The target is a PaaI family thioesterase.

Target sequence: MKETNSSILKLVGNDHFSTYCHIELLDVSPGYAKARMLISNEHLNGFGTVHGGAIFTLADFVFGSASTAHGRIAVAINCSIAYLKAAKQGYLTAEAKEIYIGYKLATYIVTITNEENEPIATFQGTAYRKGEKIEELIA

Starting minibinder sequence: SEEEHKRIPRLLESGYYAWENNKDKKAALKAFEEAFERASKLAAQGDEEGRELKTAAILAIQWLIRKANQ

Structure prediction before any mutation:
């Protein structure tokens, strides 16, 4: 059944935290996702740059979207992020690509860039793939 | 195809209309999901306009769900 891509859109659309963070999904396929986040004052740390937690949230969002787009519920079990360059304004763009997928585990790399295509952060995540399908969680 | 490039925007327009004029979430979502499916097929074939239409459909669905949750 190839209809899981549409189901992922309903699931991520109800992600209240990503909505709160102003994250917009731009593309999604099994093992791939791309999203952007428009920086506002609520994203900034005390130095006036984008908070590392906000950058992590954007990376985690595309990681979760890419892994779950196969149709099975996937939950993160390990994530690592490296922060490469500060950002202050404009869009940050995150792109998740699948490195490995097996029956229980899948691994992803996420790259976050600014509007000049400079790397802001890199992220690696491993997801545990549950037996349940996302249709079981949505109407 | 040229016909699909015209059909997908019409589906998006009809979905926005269904919500804006009737608050009909089901009809709007159905139209946007069809746009998403058709645009995804074009994108998988390497069609650049299809990829842009896929993004438009994804954004429309997110917009609708967020509007319905307000």
């Amino acid at each position: 059944m190839k209809e899981t891509n549409s189901s992922i859109l309903k699931l991520v659309g109800n992600d209240h935290f990503s909505t709160y963070c102003h994250i917009e999904l731009l593309d999604v396929s099994p093992g791939y996702a791309k999203a952007r986040m428009l920086i506002s004052n609520e994203h900034l740390n005390g130095f006036g740059t984008v908070h590392g937690g906000a950058i992590f949230t954007l990376a985690d969002f595309v990681f979760g979207s890419a892994s779950t787009a196969h149709g099975r519920i996937a939950v993160a079990i390990n994530c690592s992020i490296a922060y490469l360059k500060a950002a202050k304004q404009g869009y940050l763009t995150a792109e998740a690509k699948e490195i490995y997928i097996g029956y229980k585990l899948a691994t992803y790399i996420v790259t976050i860039t600014n509007e000049e295509n400079e790397p802001i952060a890199t992220f690696q995540g491993t997801a545990y793939r549950k037996g349940e399908k996302i249709e079981e969680l949505i109407a | 195809s040229e016909e699909e490039h015209k059909r997908i925007p019409r589906l998006l327009e009809s979905g926005y209309y269904a919500w804006e004029n009737n608050k009909d979430k089901k009809a709007a979502l159905k139209a946007f999901e069809e746009a998403f499916e058709r645009a995804s097929k074009l994108a998988a074939q390497g069609d650049e306009e299809g990829r842009e239409l896929k993004t438009a459909a994804i954004l429309a669905i997110q917009w609708l769900i967020r509007k319905a949750n307000q």

All structures and effects described here come from computational predictions, assessed at the binding interface, and none has been measured.

Round 1 makes the binder mutations Arg38Glu and Thr55Ile, and the variant is predicted to have sharply reduced affinity. The model can no longer place it reliably on the target. In the starting design, Arg38 on helix 2 has no lasting target contact, while Thr55 on helix 3 rests against the target's Leu26 and hydrogen-bonds to its backbone. Isoleucine has no hydroxyl to make that bond, a plausible cause, although the charge reversal at 38 may contribute.

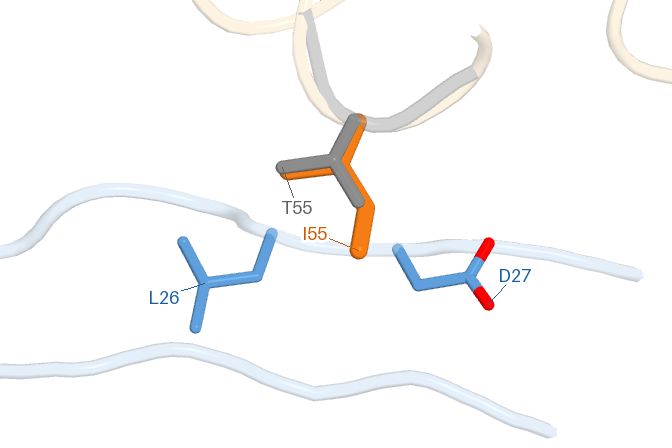
Thr55Ile, laid onto the earlier pose near target Leu26 and Asp27, with the old side chain in gray, the new one in orange and target residues in blue. Dashes in these pictures mark polar contacts in a single prediction; the text goes by what most predictions agree on, which may be fewer bonds.

Round 2 checks Ile65Thr and Asn69Arg in silico, and the pair looks like a downgrade from the starting design. Thr65 still touches the target's Gly13, but offers less nonpolar surface than isoleucine. Arg69 gives up the asparagine's hydrogen bond to target Asn14 and instead lies against His16, bonding to it. Nearby, binder Arg66 trades a hydrogen bond to target Thr19 for a salt bridge with Glu24. The new polar contacts apparently do not repay the losses.

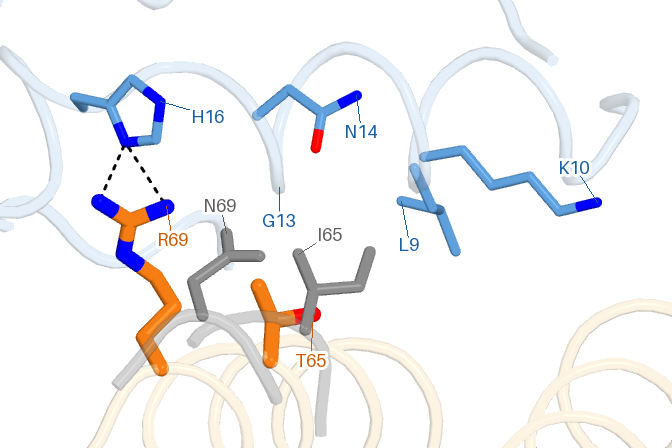
Ile65Thr and Asn69Arg with target Gly13, Asn14 and His16.

Round 3 evaluates Ile58Asp with Gln62Asn, and the result is predicted to be a far looser binder than the starting design, with no dependable docking position. Ile58, in the middle of helix 3, nestles among the target's Leu9, Leu25 and Asp27. Aspartate would put a negative charge beside two leucines and another acid. Gln62 contacts target Glu24 and Leu25 and hydrogen-bonds to the Leu25 backbone, which the shorter asparagine may not reach.

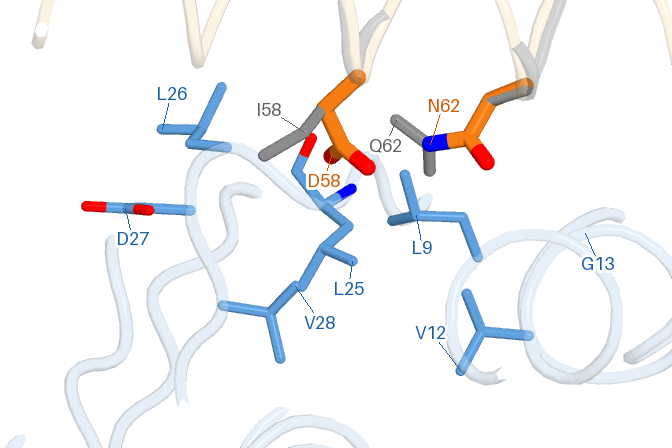
Ile58Asp and Gln62Asn, laid onto the earlier pose near target Leu9, Leu25 and Asp27.

Round 4 introduces Lys54Arg and Arg66Val, which the calculations indicate strongly disfavor complex formation. No trustworthy complex emerges. Lys54 lies along the target's Asp27, forms a salt bridge with it, and hydrogen-bonds to Ser29 and the Val28 backbone. Arginine keeps the charge, but its broad, flat tip may not fit where lysine's compact amine does. Valine at 66 also cannot make the arginine's hydrogen bonds to target Thr19 and the Ile23 backbone, so both ends of the helix's contact surface are disturbed.

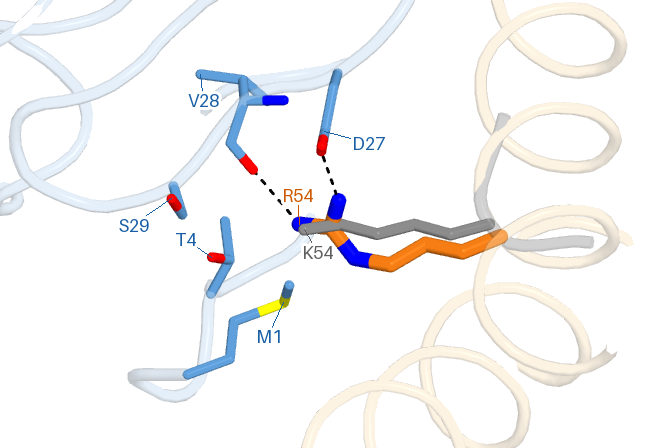
Lys54Arg with target Asp27, Val28 and Ser29.

In round 5, the Glu33Asp and Ile65Phe form is predicted to perform better against the target than the starting design. Where Ile65 reaches only the target's Gly13, Phe65 spreads across Lys10, Gly13 and Asn14. Glycine leaves an open patch on a helix surface, which a flat ring is well shaped to cover. Asp33 keeps the salt bridge to target Lys10 but loses the hydrogen bond to Ser6. Binder Ile58 adds contact with target Leu26, and Arg66 exchanges its Thr19 hydrogen bond for a salt bridge with Glu24. Both mutations are carried forward.

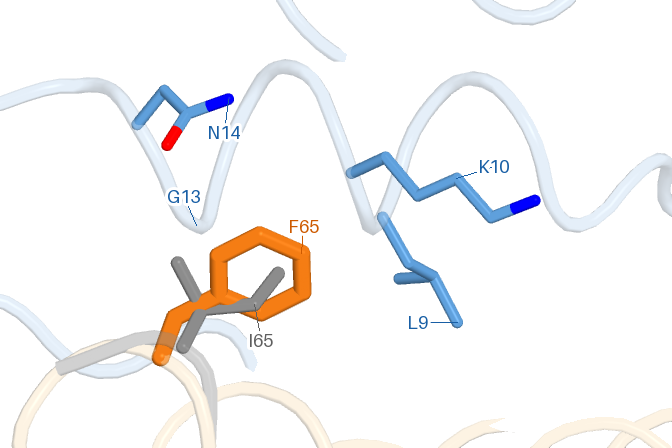
Ile65Phe with target Lys10, Gly13 and Asn14.

Round 6 combines Asp33Glu and Phe65Val, a change predicted to be strongly affinity-reducing relative to the best design so far. Glu33 regains the hydrogen bond to the target's Ser6 and holds on to Lys10. Val65, however, covers only Gly13, leaving Lys10 and Asn14 behind, and binder Gln62 and Arg66 both lose their contacts with target Glu24. Shrinking residue 65 seems the likelier cause.

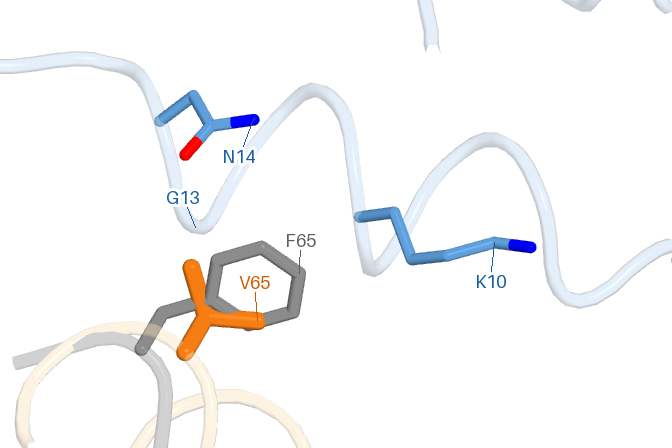
Phe65Val with target Lys10, Gly13 and Asn14.

Round 7 checks Glu13Lys and Asp33Glu computationally, and they look like a wash, so neither is kept. Binder residue 13, on helix 1, stays clear of the target with either charge. Glu33 retains the salt bridge to target Lys10 and touches Ser6, while binder Arg66 loses its bond to the Ile23 backbone. Either acid seems to serve at 33, which points to residue 65 as the main influence in rounds 5 and 6.

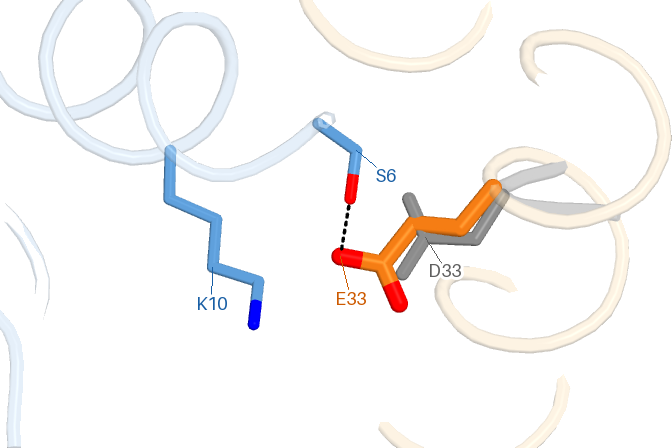
Asp33Glu with target Ser6 and Lys10.

Round 8 tests Phe36Leu with Lys54Gln, and the variant is expected to bind far more loosely than the best design so far. Its placement on the target becomes uncertain. Phe36, on helix 2, covers the target's Thr4, Ser6 and Leu9, and leucine would fill less of that space. Glutamine at 54 can still donate hydrogen bonds but cannot form the salt bridge with target Asp27. Either loss could be responsible.

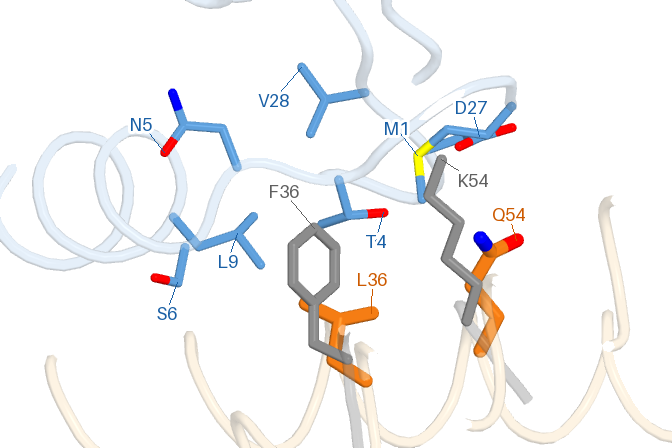
Phe36Leu and Lys54Gln with target Thr4, Ser6, Leu9 and Asp27.

Round 9 makes Ala44Asp and Gln62Lys, and by calculation they weigh heavily against complex formation, leaving no convincing bound arrangement. Ala44, on helix 2, touches the target's Met1, so aspartate brings a charge to a small nonpolar contact. Lysine at 62 might seem a good partner for target Glu24, but it lacks the amide with which glutamine bonds to the Leu25 backbone, and its charge may be awkward to bury.

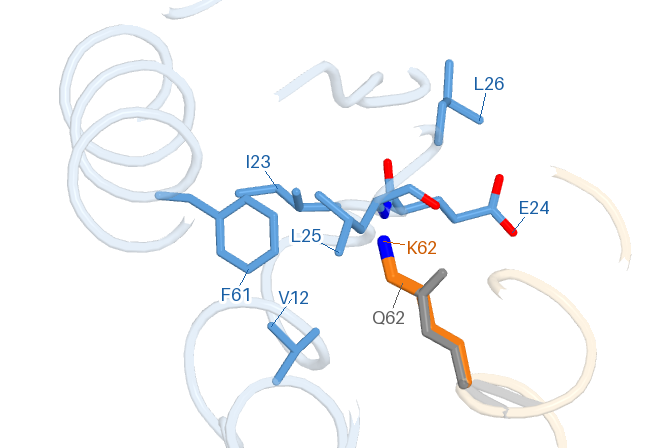
Gln62Lys, laid onto the earlier pose near target Glu24 and Leu25.

In round 10, the Tyr17Ala and Ile61Val form performs better in the prediction than the best design so far. Binder residue 17, on helix 1, makes no persistent target contact before or after, and Val61 touches target Leu9 just as isoleucine does. Binder Phe36 gains contact with target Val28, while Arg66 loses its bond to the Ile23 backbone. The smaller side chains may let the helices settle differently, but the contacts do not clearly explain the gain. Both mutations are kept.

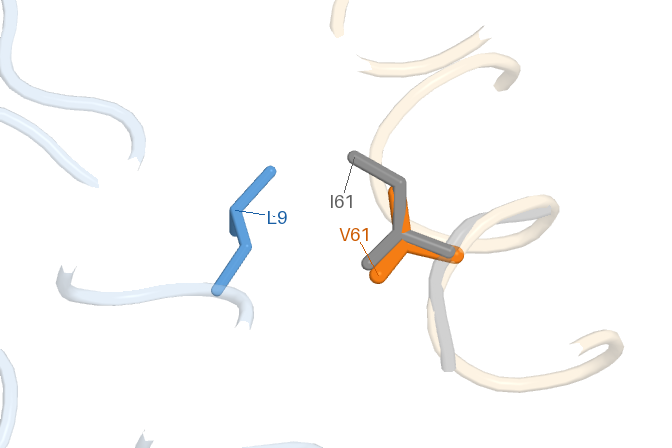
Ile61Val with target Leu9.

Round 11 pairs Leu29Ala with Thr55Ile, and the variant has a much lower predicted affinity, with no reliable binding mode. Leu29, on helix 2, leans against the target's Lys10, which alanine is probably too short to reach. Ile55 again removes the hydroxyl that bonds to the backbone of target Leu26. Two such results with different partner mutations suggest that Thr55 matters, though it is never changed alone.

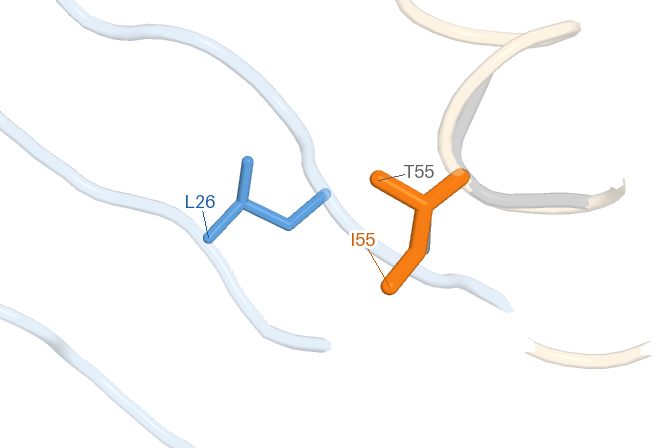
Thr55Ile, laid onto the earlier pose beside target Leu26.

Round 12 checks Leu59Val and Phe65Trp in silico, and they look like a major downgrade. Leu59 sits against the target's Glu24, which the shorter valine only grazes. Trp65 covers target Lys10 and Gly13 but misses Asn14, so the larger ring brings no wider coverage. Binder Phe36 picks up target Asn5, but Leu29, Ile58 and Gln62 lose touch with Lys10, Leu26 and Val12 respectively, suggesting a poorer fit across the interface.

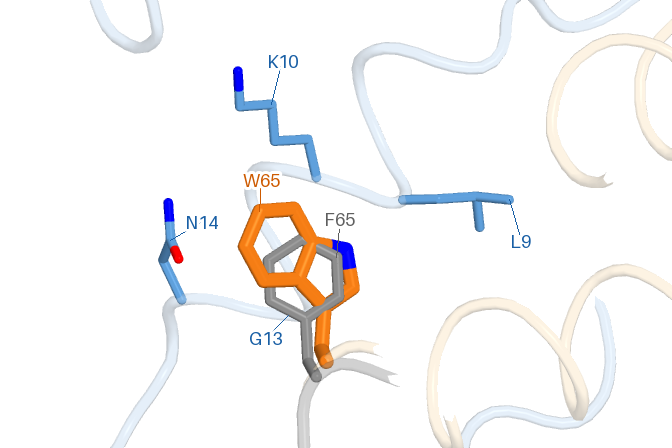
Phe65Trp with target Lys10, Gly13 and Asn14.

Round 13 evaluates Ile58Trp and Leu59Ile, giving a binder predicted to be much looser than the best design so far and hard to dock with any certainty. Ile58 is by now surrounded by the target's Leu9, Leu25, Leu26 and Asp27, and tryptophan is probably too bulky for the site. With the aspartate result, this suggests that both size and nonpolar character count. Isoleucine at 59 branches nearer the backbone than leucine and may also fit less well against target Glu24.

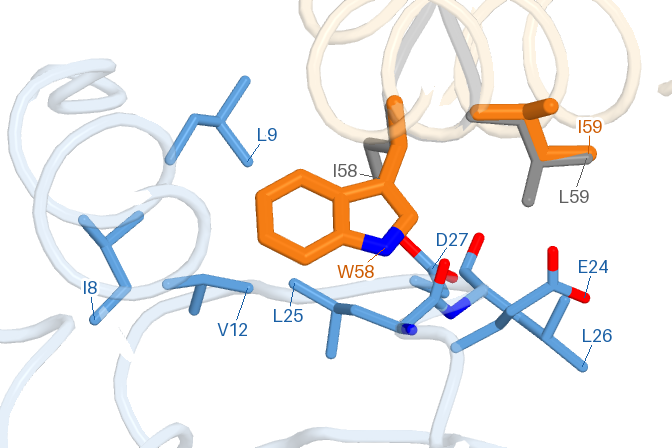
Ile58Trp and Leu59Ile, laid onto the earlier pose near target Leu9 and Glu24 to Asp27.

Round 14 introduces Val61Met and Gln62Val, which the calculations indicate disfavor complex formation. Met61 keeps the contact with the target's Leu9. Val62 touches Leu9 and Val12 but gives up Glu24, Leu25 and the backbone hydrogen bond. The binder gains some contacts with the target's Ser6, Leu9 and Gly13, while losing others with Lys10, Leu26 and Val28. The complex still forms in the model, so a small nonpolar residue may partly substitute for Gln62.

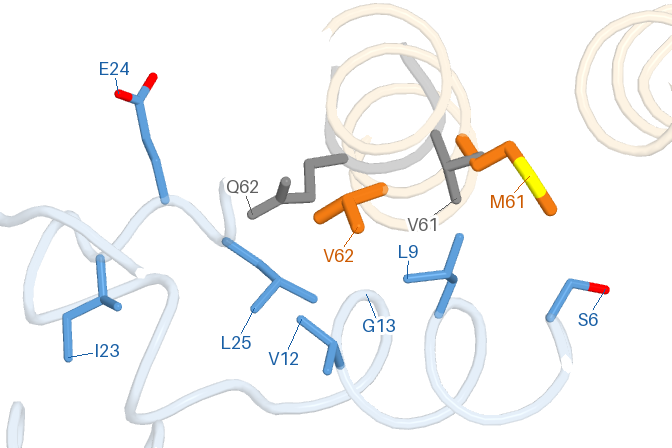
Val61Met and Gln62Val with target Leu9, Val12, Glu24 and Leu25.

In round 15, the Lys54Leu and Gln62Met form is predicted to perform far worse than the best design so far, and it finds no well-defined position on the target. Leucine can make neither the lysine's salt bridge with target Asp27 nor its hydrogen bonds to Val28 and Ser29. Methionine is about as long as glutamine but lacks its amide. Together they would leave polar groups along the target's strand without binder partners.

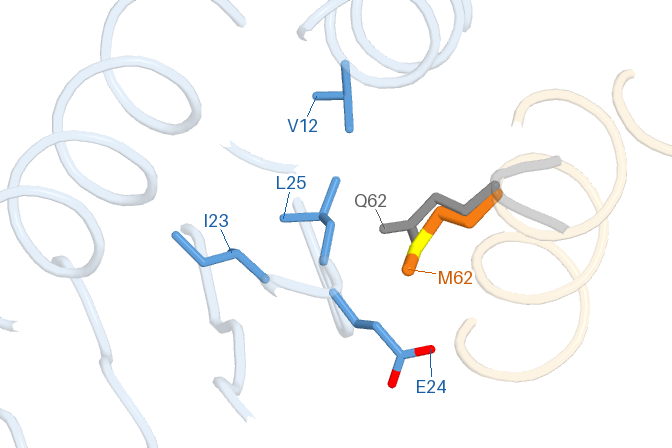
Gln62Met, laid onto the earlier pose near target Val12, Glu24 and Leu25.

Round 16 makes Asp33Glu and Phe65Ile, a change computed to reduce affinity. In the best design so far, Asp33 only touches the target's Ser6, and glutamate adds a salt bridge with Lys10. Binder Arg66 also recovers its bond to the target's Ile23 backbone. But Ile65 retreats to Gly13 alone, and Gln62 loses target Val12. Since Asp33Glu appears neutral in round 7, the missing ring probably accounts for the decline.

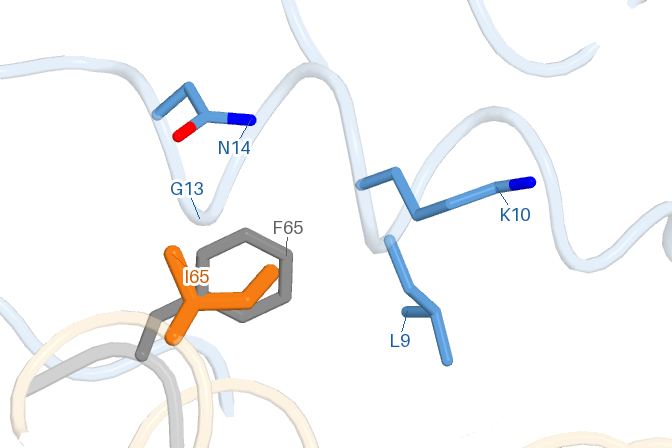
Phe65Ile with target Lys10, Gly13 and Asn14.

Round 17 checks Leu29Glu and Ala56Glu computationally, and the pair looks like an upgrade. Glu29 only brushes the target's Lys10, where leucine makes firmer contact, and residue 56 on helix 3 has no consistent target contact in either form. Binder Glu37 newly meets target Ser6. Added negative charge near Lys10 might help, but neither new glutamate forms a salt bridge with the target, and the contacts leave the gain largely unexplained. Both mutations are carried forward.

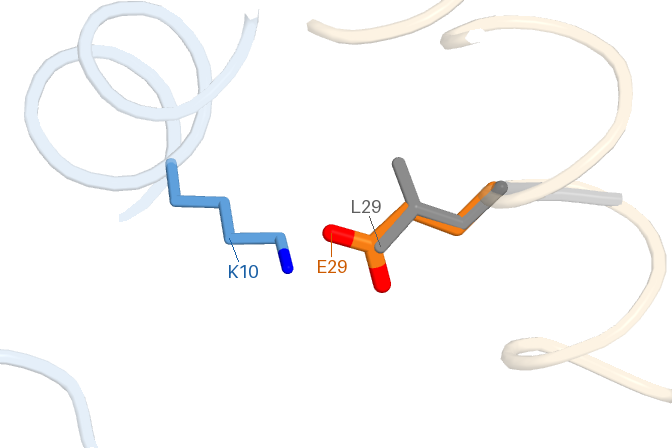
Leu29Glu with target Lys10.

Round 18 evaluates Leu12Met and Leu59Gln, and the result is predicted to be a looser binder than the best design so far. Binder residue 12 remains away from the target. Gln59 skims the target's Glu24, Leu25, Leu26 and Arg36 without matching leucine's firm contact with Glu24. Binder Ile58 loses target Leu26, Gln62 loses Val12, and Arg66 loses its salt bridge with Glu24. Leucine's shape may help seat this stretch of helix 3.

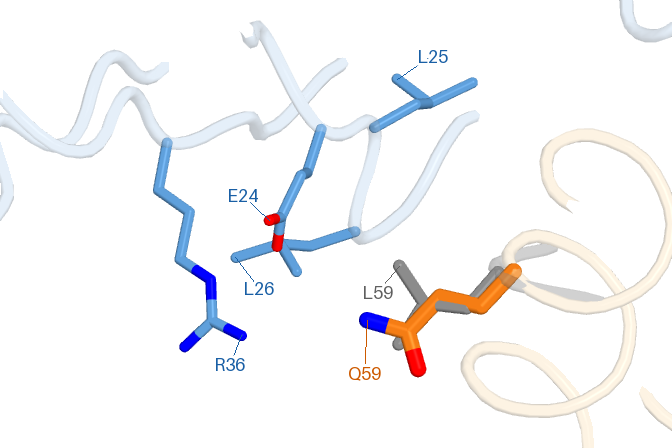
Leu59Gln with target Glu24, Leu25, Leu26 and Arg36.

The best design overall comes from round 17 and carries Tyr17Ala, Leu29Glu, Glu33Asp, Ala56Glu, Ile61Val and Ile65Phe. It is predicted to bind far better than the starting design, and its interface is modelled with confidence.

Final sequence: SEEEHKRIPRLLESGYAAWENNKDKKAAEKAFDEAFERASKLAAQGDEEGRELKTEAILAVQWLFRKANQ

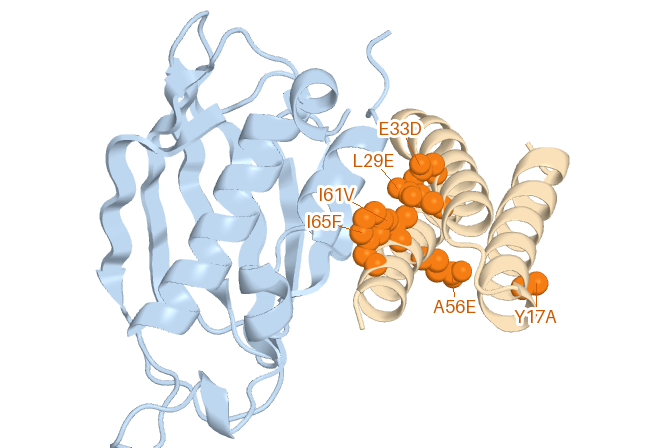
The whole final complex, with the target in pale blue, the binder in pale orange and side chains that differ from the start as orange spheres.

The predictions favor a binder whose helix 3 lies along the target's strand from Glu24 to Ser29 and meets its polar groups precisely. That means lysine at 54 for target Asp27, Val28 and Ser29, threonine at 55 for the Leu26 backbone, and glutamine at 62 for the Leu25 backbone. Between these, isoleucine at 58 fills the site by target Leu9 and Leu25, and leucine at 59 rests against Glu24, which Arg66 also engages through a salt bridge.

Against the target's helix, the predictions favor nonpolar cover: phenylalanine at 65 over Lys10, Gly13 and Asn14, with valine at 61 and phenylalanine at 36 on Leu9. Polar residues suit the rim, where either acid serves at 33, binder Glu37 bonds to target Ser6, and binder Lys41 pairs with target Glu3.

The predictions argue against charge or extra bulk at 58, smaller residues or tryptophan at 65, and replacing Lys54, Thr55, Leu59 or Gln62, even with close chemical relatives. Because every mutation is tested in a pair, these preferences remain inferences, best supported at positions changed repeatedly.